Nanobody substitutions at a mixed nonpolar and charged protein surface

A binder at this site has to cover exposed aliphatic and aromatic side chains while accommodating the charged residues and backbone groups among them, which are costly to remove from water. The target is the stage 0 sporulation protein A homolog from Eubacterium, possibly a single domain of it, and the binder is a nanobody. All structures and binding effects described here come from computation, not measurement.

Target sequence: MLTIGICDDQVEIIDDLVERLENWAAIQGIPLQVRTYTRGLDLLEDYQGIDLLFLDMKMPGGDGGPIAREIKREDPLLPIVFITAFTQYMRMALDIHAFGFLDKPIAQKAIDDMMSDFLHYQGAQGGEALPFKTKDGLRMIYPKDILYFERQHRAIYLVMSAERFWINIPTLSAVMDQMADHGFYQIHRSYIISLKHIVRIQRETVLLENGTSLPLAKGRAAEFRQVYMGQMEKGW

Starting nanobody: QVQLQESGGGLVQPGGSLRLSCAASGTILRFSIMGWYRQAPGKERELVASIISSGLAYYAESVEGRFTISRDNVKNTLYLQMNSLKPEDTAMYYCRDFFWDSWGQGTQVTVSS

The two are predicted to dock like this:
């Protein structure tokens, strides 16, 4: 389920954008929920759970820039696309690290291309499901739900908060090749962990959100800490 | 995230031209706004030009009419064509991706009088 927010004081603009997004989602086969707002204050109280926000730069009662700045302070990684009839607002979009900038009137091609960028971004952040061959057949699993991969003897297991199961991948090196862009790091010869589920890094261990403590190889500790700190400063 | 690498700087006489390039790699987003900044010795880094995916561009007043920003979304490369160069254009030039807030290492442009 992809949840998109639209905030614009003109209902006609909202309706047009909803239609274009629904056209795109139907072609892609993606379940879509759209939340719409005609006032920025209503958006500010309800933006949690939105995956992508379309926001008008100029609205009566409050411009989009200050609203976006407040949202980005609390959720720096929320992709915000500014929409406007006036391209001179580009500098305001730069200041808040906007995901994109669209001119009114909004063409279907512009929406299709913007959403392609969003899916690419979402895949890199681990929001896109990946296929894994298991004993129960092919499973589609979101990288964000994976805590770690474990090698036990010659078998590789995928571990989530509620499940652990065999996957048909022969080595942890092959797992790293597949998962490199999804925020995973090999901390031990037998373990690849998600950087997003770490509670505490200790001298010889890493504690995960589910209470699991995994060994941290001494030869990997310095690079691991650099990688983790770099990711934490940028956000996930 | 995205990695940026500038090239094309160098030494040029007043009135000359240079073309800067910035190659992007990593998670490249075509709709991300990109731009060029410059920093002269002892001065703050300043925006020179920025561009969106459609080719619409903004220029600092000091370079308008002389510099042209462009991007090639197939090659994932940002360009700055600098014509009619003046000694005050001497600076380290940086490429920036505004969504990722990523910067290149810079390329030096020197305009000797």
């Amino acid at each position: 389920m992809l949840t998109i927010g639209i905030c614009d004081d003109q209902v006609e603009i909202i309706d047009d954008l909803v239609e274009r997004l629904e056209n795109w989602a139907a072609i892609q086969g993606i379940p879509l929920q759209v939340r719409t707002y005609t006032r920025g204050l209503d958006l500010l109280e309800d933006y949690q759970g939105i995956d992508l926000l379309f926001l008008d730069m100029k609205m009566p009662g409050g411009d989009g820039g200050p609203i976006a700045r407040e949202i980005k302070r609390e959720d720096p990684l929320l992709p915000i696309v500014f929409i406007t009839a006036f391209t001179q607002y580009m500098r305001m979009a730069l200041d808040i690290h906007a995901f994109g900038f669209l001119d009114k009137p909004i063409a279907q091609k512009a929406i299709d291309d913007m959403m392609s960028d969003f899916l690419h971004y979402q895949g890199a952040q681990g929001g896109e499901a990946l296929p894994f061959k298991t004993k129960d057949g092919l499973r589609m699993i979101y990288p964000k739900d994976i805590l770690y991969f474990e090698r036990q003897h010659r078998a590789i297991y995928l571990v989530m908060s509620a499940e652990r199961f065999w996957i048909n991948i022969p080595t942890l090196s092959a797992v790293m090749d597949q998962m490199a862009d999804h925020g995973f790091y090999q901390i031990h010869r037998s373990y690849i962990i998600s950087l997003k589920h770490i509670v505490r890094i200790q001298r010889e261990t890493v504690l995960l959100e589910n209470g699991t403590s995994l060994p941290l190889a001494k030869g990997r500790a310095a690079e691991f800490r650099q990688v983790y700190m770099g990711q934490m400063e940028k956000g996930w | 995230q995205v990695q940026l690498q500038e090239s094309g700087g160098g030494l040029v006489q007043p009135g000359g031209s240079l073309r800067l390039s910035c190659a992007a790699s990593g998670t490249i987003l075509r709709f991300s706004i990109m731009g060029w900044y410059r920093q002269a010795p002892g001065k703050e880094r300043e925006l020179v030009a920025s561009i969106i995916s459609s080719g619409l561009a903004y220029y600092a007043e000091s370079v308008e009419g002389r510099f042209t920003i462009s991007r090639d979304n197939v090659k994932n490369t940002l360009y700055l064509q600098m014509n009619s160069l003046k000694p005050e254009d001497t600076a380290m030039y940086y490429c920036r991706d505004f969504f990722w807030d990523s910067w290149g290492q810079g390329t030096q442009v020197t305009v000797s009088s």

Initially, the nanobody's first binding loop, CDR1, lies along the target helix bearing Asp113, Asp117 and Tyr121. CDR2 meets target Thr87, Met90 and Phe101, and CDR3 lies against target Leu94, His97, Phe99 and Tyr121. Each candidate is made from and compared with the baseline, the best design so far. All substitutions are in the nanobody.

(1) The first candidate has tyrosine in place of Ile33 in CDR1 and tryptophan in place of Phe98 in CDR3. Both original residues touch target Leu94, and the Phe98 backbone hydrogen-bonds to target His97. Predicted binding is much weaker, and the starting design remains the baseline. No reliable complex emerges; two larger rings may crowd target Leu94, but their effects cannot be separated.

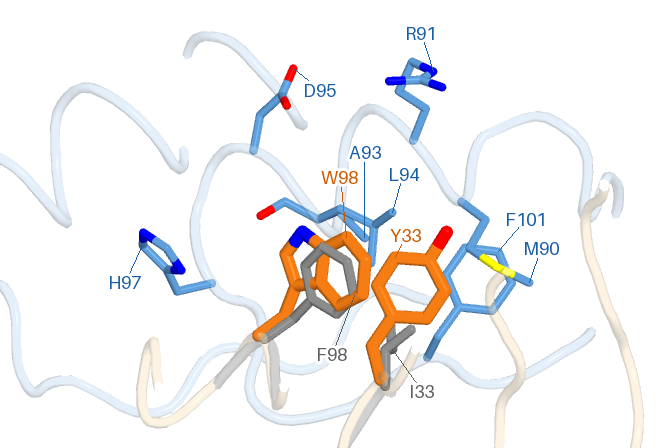
Tyrosine in place of Ile33 and tryptophan in place of Phe98 are overlaid on the baseline pose, with old side chains gray, new ones orange and target residues, including Leu94 and His97, blue. In every panel, a dashed line is a polar contact in that particular model; the description keeps to bonds found in a majority of the models.

(2) This candidate has phenylalanine in place of Leu56, a CDR2 residue resting against target Thr87. Computed binding goes up, and the substitution enters the baseline. The ring keeps that contact and also reaches target Met90, so it probably helps by covering more nonpolar surface.

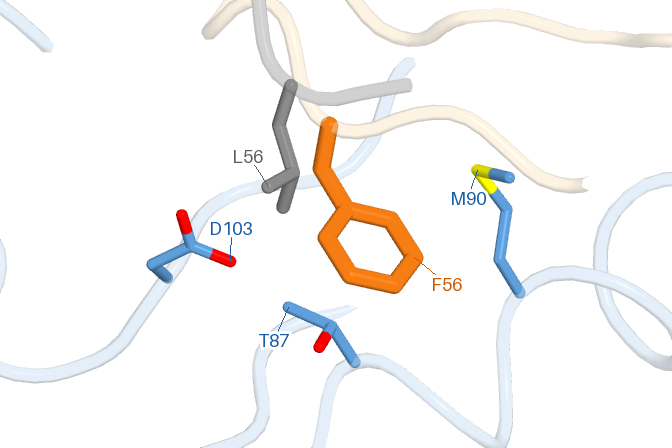
Phenylalanine in place of Leu56 is shown with target Thr87, Met90 and Asp103.

(3) Methionine in place of Leu29 in CDR1 accompanies valine in place of Phe99 in CDR3. Both original residues touch the target's Phe99 and Tyr121; the leucine also meets target Asp117, and the phenylalanine target Ala98. Predicted binding is reduced, and neither substitution is kept. The binding geometry is uncertain, although valine may be too short to replace a ring among aromatic neighbours.

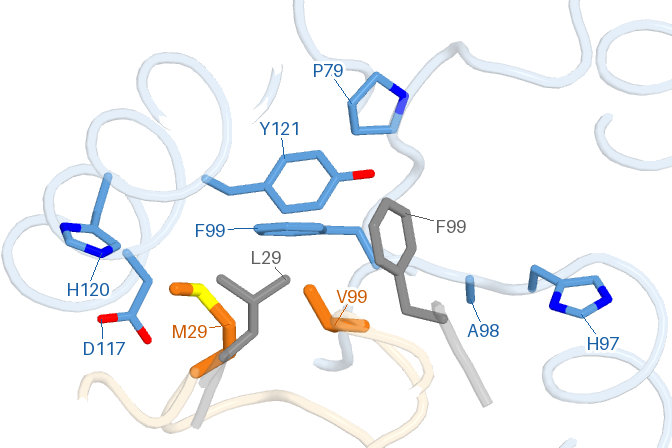
Methionine in place of Leu29 and valine in place of Phe99 appear with target Phe99, Asp117 and Tyr121.

(4) Arginine in place of Asp101 reverses the charge of a CDR3 residue lying against target His97. The candidate is much less likely to bind, by the model, and is set aside. No dependable structure shows why, but the longer, positive side chain may suit this spot poorly or disturb the loop.

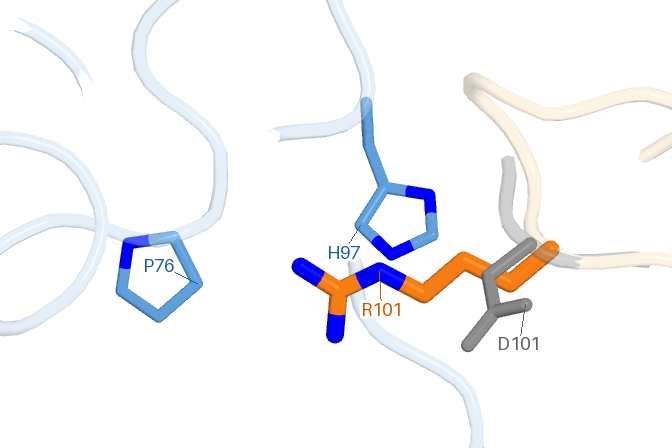
Arginine in place of Asp101 is shown with target Pro76 and His97.

(5) Glycine in place of Leu29 removes a side chain touching target Phe99, Asp117 and Tyr121, while leucine in place of Phe56 removes the ring on target Thr87 and Met90. Computed binding goes down sharply, and the baseline stands. The new contacts are unresolved. Because the starting design accommodates Leu56, lost packing or added flexibility from glycine plausibly contributes.

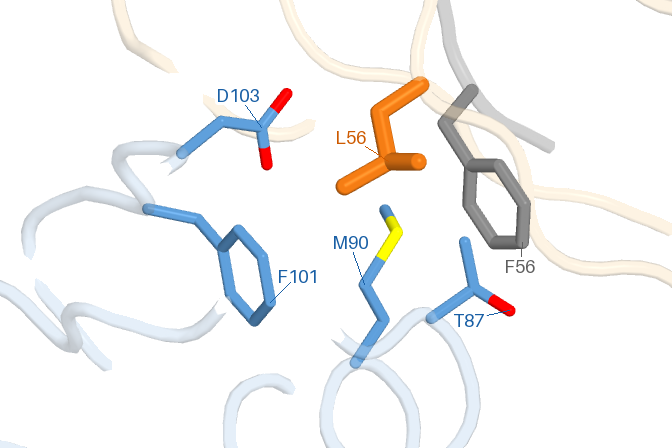
Leucine in place of Phe56 is shown with target Thr87, Met90 and Phe101.

(6) Aspartate in place of Ser32 in CDR1 comes with tyrosine in place of Phe99. The serine grazes the target's Phe99, and the binder's ring contacts target Ala98, Phe99 and Tyr121. Predicted binding is greatly reduced, and both are discarded. The complex cannot be modelled reliably, but burying either a carboxylate or a hydroxyl here could be costly.

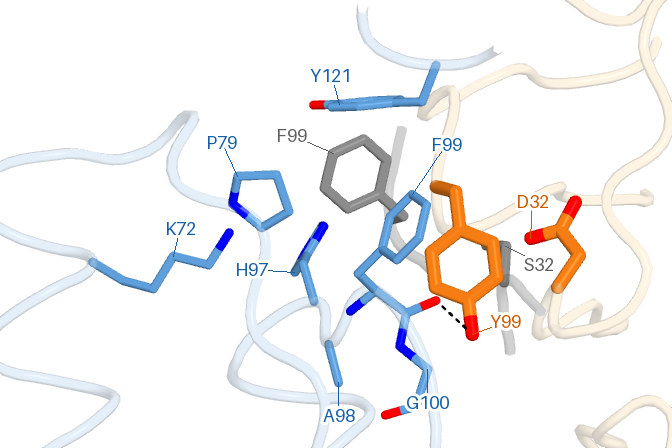
Aspartate in place of Ser32 and tyrosine in place of Phe99 appear with target Ala98, Phe99 and Tyr121.

(7) This candidate carries phenylalanine in place of Leu29, leucine in place of Phe56, threonine in place of Ala57 and histidine in place of Phe98. In the baseline, Leu29 touches target Phe99, Asp117 and Tyr121, Phe56 covers target Thr87 and Met90, Ala57 has no steady partner, and Phe98 meets target Leu94 and His97. Predicted binding is essentially unchanged, so the baseline stays. Phe29 additionally reaches target His120, His98 hydrogen-bonds to the target Leu94 backbone, and binder Arg30 gains a salt bridge to target Asp113. These gains may be offset as Leu56 gives up target Met90 and the binder's Phe31 backbone loses its hydrogen bond to target Asp117.

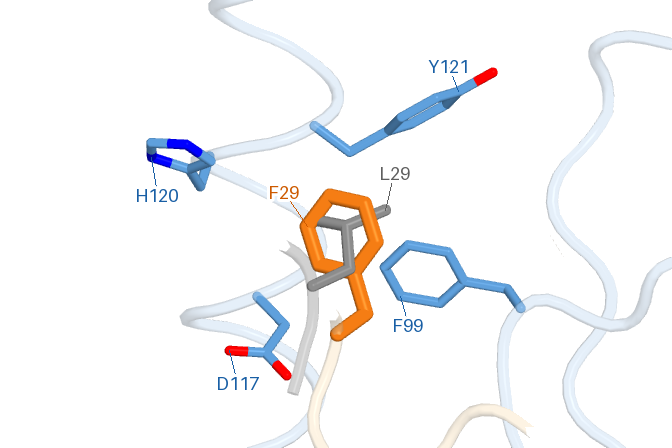
Phenylalanine in place of Leu29 is shown with target Phe99, Asp117, His120 and Tyr121.

(8) Phenylalanine in place of Ser50 in CDR2 is paired with aspartate in place of Phe98. The serine only brushes target Met90 and Leu94, while Phe98 rests on target Leu94 and hydrogen-bonds through its backbone to target His97. Predicted binding is stronger, and both substitutions carry forward. Phe50 lies against target Met90, Arg91 and Leu94, and Asp98 keeps the old contacts while adding a hydrogen bond to the target His97 backbone. Fuller packing, the added bond or both may explain the gain.

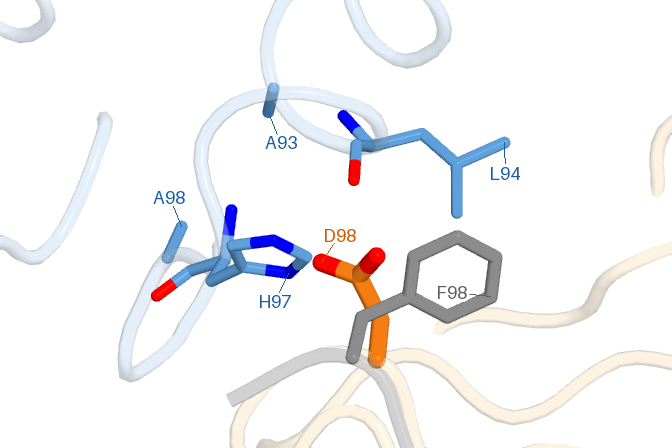
Aspartate in place of Phe98 is shown with target Ala93, Leu94, His97 and Ala98.

(9) CDR1 receives serine in place of Ile28 and isoleucine in place of Phe31. Ile28 scarcely reaches target His120, whereas Phe31 sits among target Leu102, Asp113, Met114 and Asp117. The candidate is far less likely to bind, by the model, and is dropped. It has no trustworthy placement. Losing the well-surrounded ring could matter, but this pair does not isolate it.

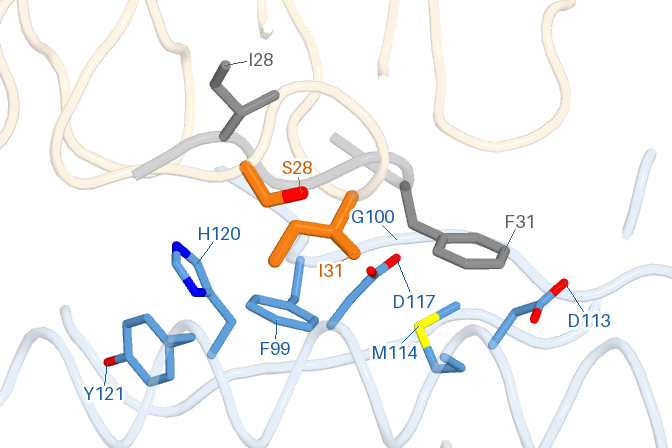
Serine in place of Ile28 and isoleucine in place of Phe31 appear with target Asp113, Met114, Asp117 and His120.

(10) Phenylalanine in place of Leu29 and glutamate in place of Phe31 alter residues touching target Phe99 and Met114, respectively, and both touch target Asp117. Computed binding goes down steeply, leaving the baseline as it is. New contacts cannot be assigned. Glutamate is the likelier cause, since it would put negative charge near target Asp113 and Asp117, and Phe29 is tolerated in candidate 7.

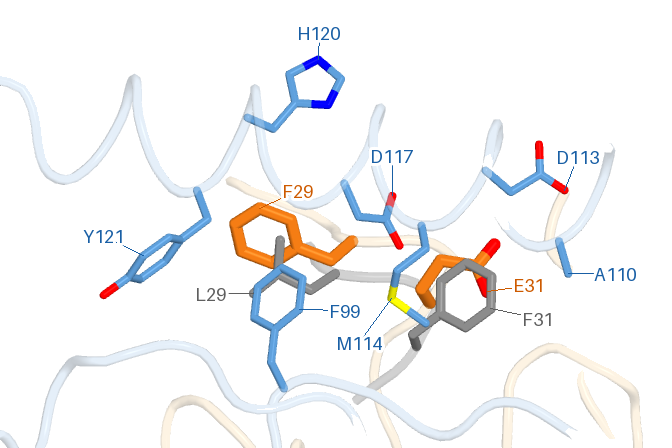
Phenylalanine in place of Leu29 and glutamate in place of Phe31 appear with target Phe99, Asp113, Met114 and Asp117.

(11) Serine in place of Ile28, which only skims target His120, now appears alone. Predicted binding is much weaker, with no reliable complex, and isoleucine stays. Target contacts do not explain this; the isoleucine may instead support the shape of CDR1. This substitution could also account for candidate 9 by itself.

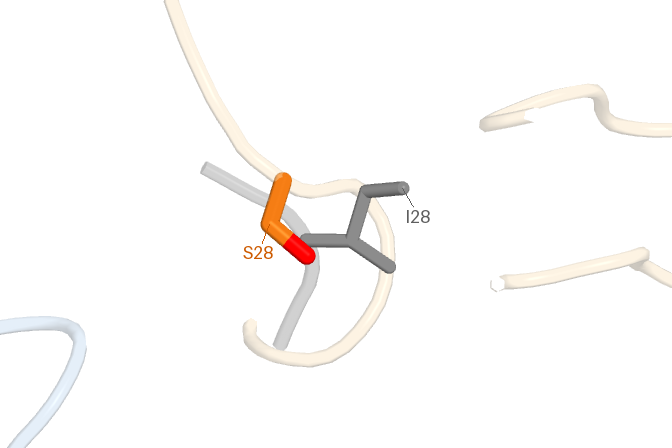
Serine in place of Ile28 is shown, with no target residue near enough to draw.

(12) This candidate combines glutamate in place of Ile28, valine in place of Leu29, lysine in place of Arg30 and tryptophan in place of Phe50. Ile28 grazes target His120, Leu29 meets target Phe99, Asp117 and Tyr121, and Phe50 covers target Met90, Arg91 and Leu94. Arg30 forms a salt bridge with target Asp117 and hydrogen-bonds to the target Asp113 backbone. Predicted binding is greatly reduced, and nothing is retained. The geometry is unresolved, and losing Ile28 may suffice, so the other substitutions cannot be judged individually.

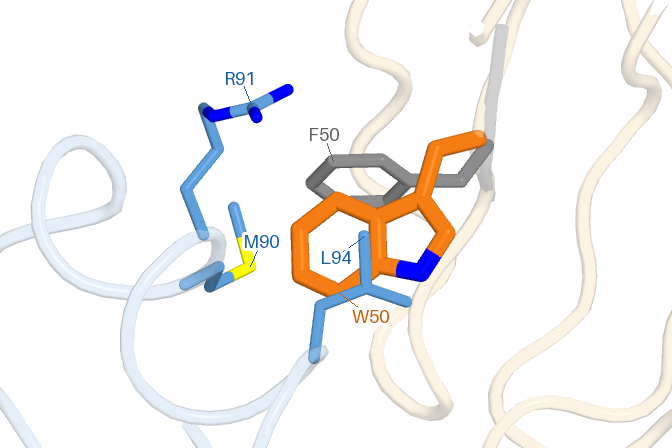
Tryptophan in place of Phe50 is overlaid on the baseline pose beside target Met90, Arg91 and Leu94.

(13) CDR1 receives glutamine in place of Thr27, which touches target His120 and Ala124, and asparagine in place of Ser32, which brushes target Phe99. The candidate is more likely to bind, by the model, and becomes the baseline. Gln27 retains only target Ala124, and Asn32 lightly meets target Ala98, Phe99 and Gly100. A hydrogen bond forms between the backbones of binder Phe31 and target Phe101, while binder Leu29 and Asp98 lose their packing against target Tyr121 and Leu94, respectively. A loop shift that permits backbone pairing may underlie the gain, though neither substitution is isolated.

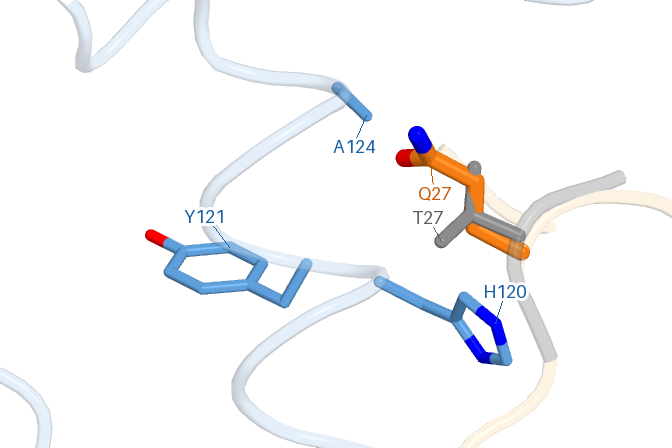
Glutamine in place of Thr27 is shown with target His120, Tyr121 and Ala124.

(14) Phenylalanine in place of Tyr58 removes the hydroxyl from a CDR2 residue that leans on and hydrogen-bonds to target Arg91. Computed binding stays about level, and the baseline keeps tyrosine. The ring still touches the arginine, but the hydrogen bond disappears, as does a contact between binder Leu47 and target Leu94. The bond apparently adds little, perhaps because water competes for it.

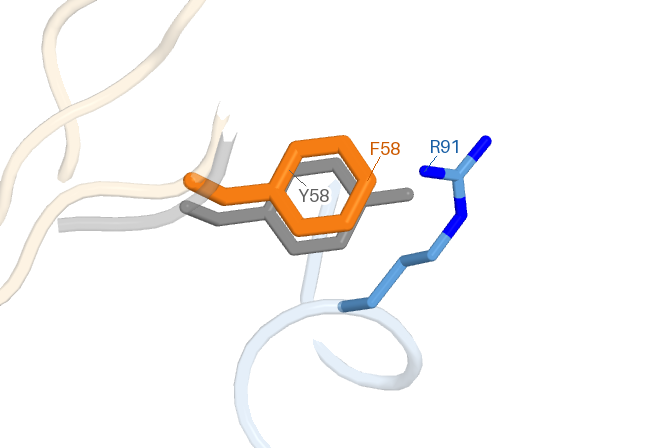
Phenylalanine in place of Tyr58 is shown with target Arg91.

(15) This candidate has threonine in place of Gln27 and, in CDR2, glycine in place of Ser53, threonine in place of Ala57 and phenylalanine in place of Tyr58. Gln27 touches target Ala124, Ser53 grazes target Phe101, Ala57 has no steady partner, and Tyr58 engages target Arg91. Predicted binding is improved, and all four are kept. Thr27 meets target Tyr121 and Ala124, Phe58 stays against target Arg91, and Gly53 and Thr57 make no lasting contact. Binder Ile33 gains target Ala93, while Phe50 loses target Met90 and Arg30 loses a salt bridge to target Asp113. These mixed changes do not clearly explain the improvement.

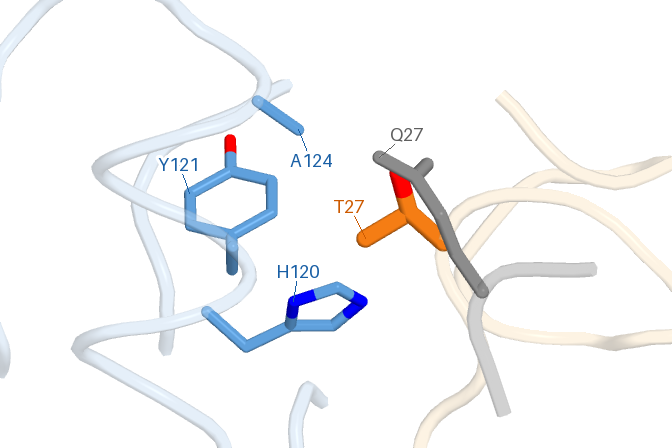
Threonine in place of Gln27 is shown with target His120, Tyr121 and Ala124.

Candidate 15 is the best design overall, with a confidently modelled interface and much stronger predicted binding than the start. It differs from the start by Asn32, Phe50, Gly53, Phe56, Thr57, Phe58 and Asp98.

Final nanobody: QVQLQESGGGLVQPGGSLRLSCAASGTILRFNIMGWYRQAPGKERELVAFIIGSGFTFYAESVEGRFTISRDNVKNTLYLQMNSLKPEDTAMYYCRDDFWDSWGQGTQVTVSS

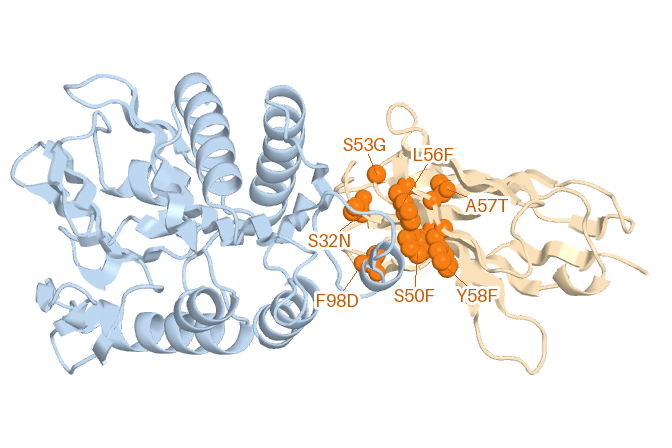
The whole final complex shows the target in pale blue and the binder in pale orange, with side chains that differ from the start as orange spheres.

The predictions favor broad nonpolar packing secured by polar anchors. In CDR1, this means Phe31 against target Leu102 and Met114, Arg30 paired with target Asp117, hydrophobic residues at positions 29 and 33, and Ile28 despite its slight contact. In CDR2, they favor rings at positions 50, 56 and 58 over target Thr87, Met90, Arg91 and Leu94, although only Phe56 shows a gain on its own. In CDR3, binder Phe99 and Trp100 cover target Tyr121, Arg96 pairs with target Asp95, and position 98 accepts a polar side chain that bonds to the target backbone.

The predictions most directly disfavor serine at binder position 28 and arginine in place of Asp101. On the weaker evidence of combined substitutions, they also disfavor acidic residues at 31 or 32, glycine at 29, valine or tyrosine at 99, and enlarging 33 and 98 together.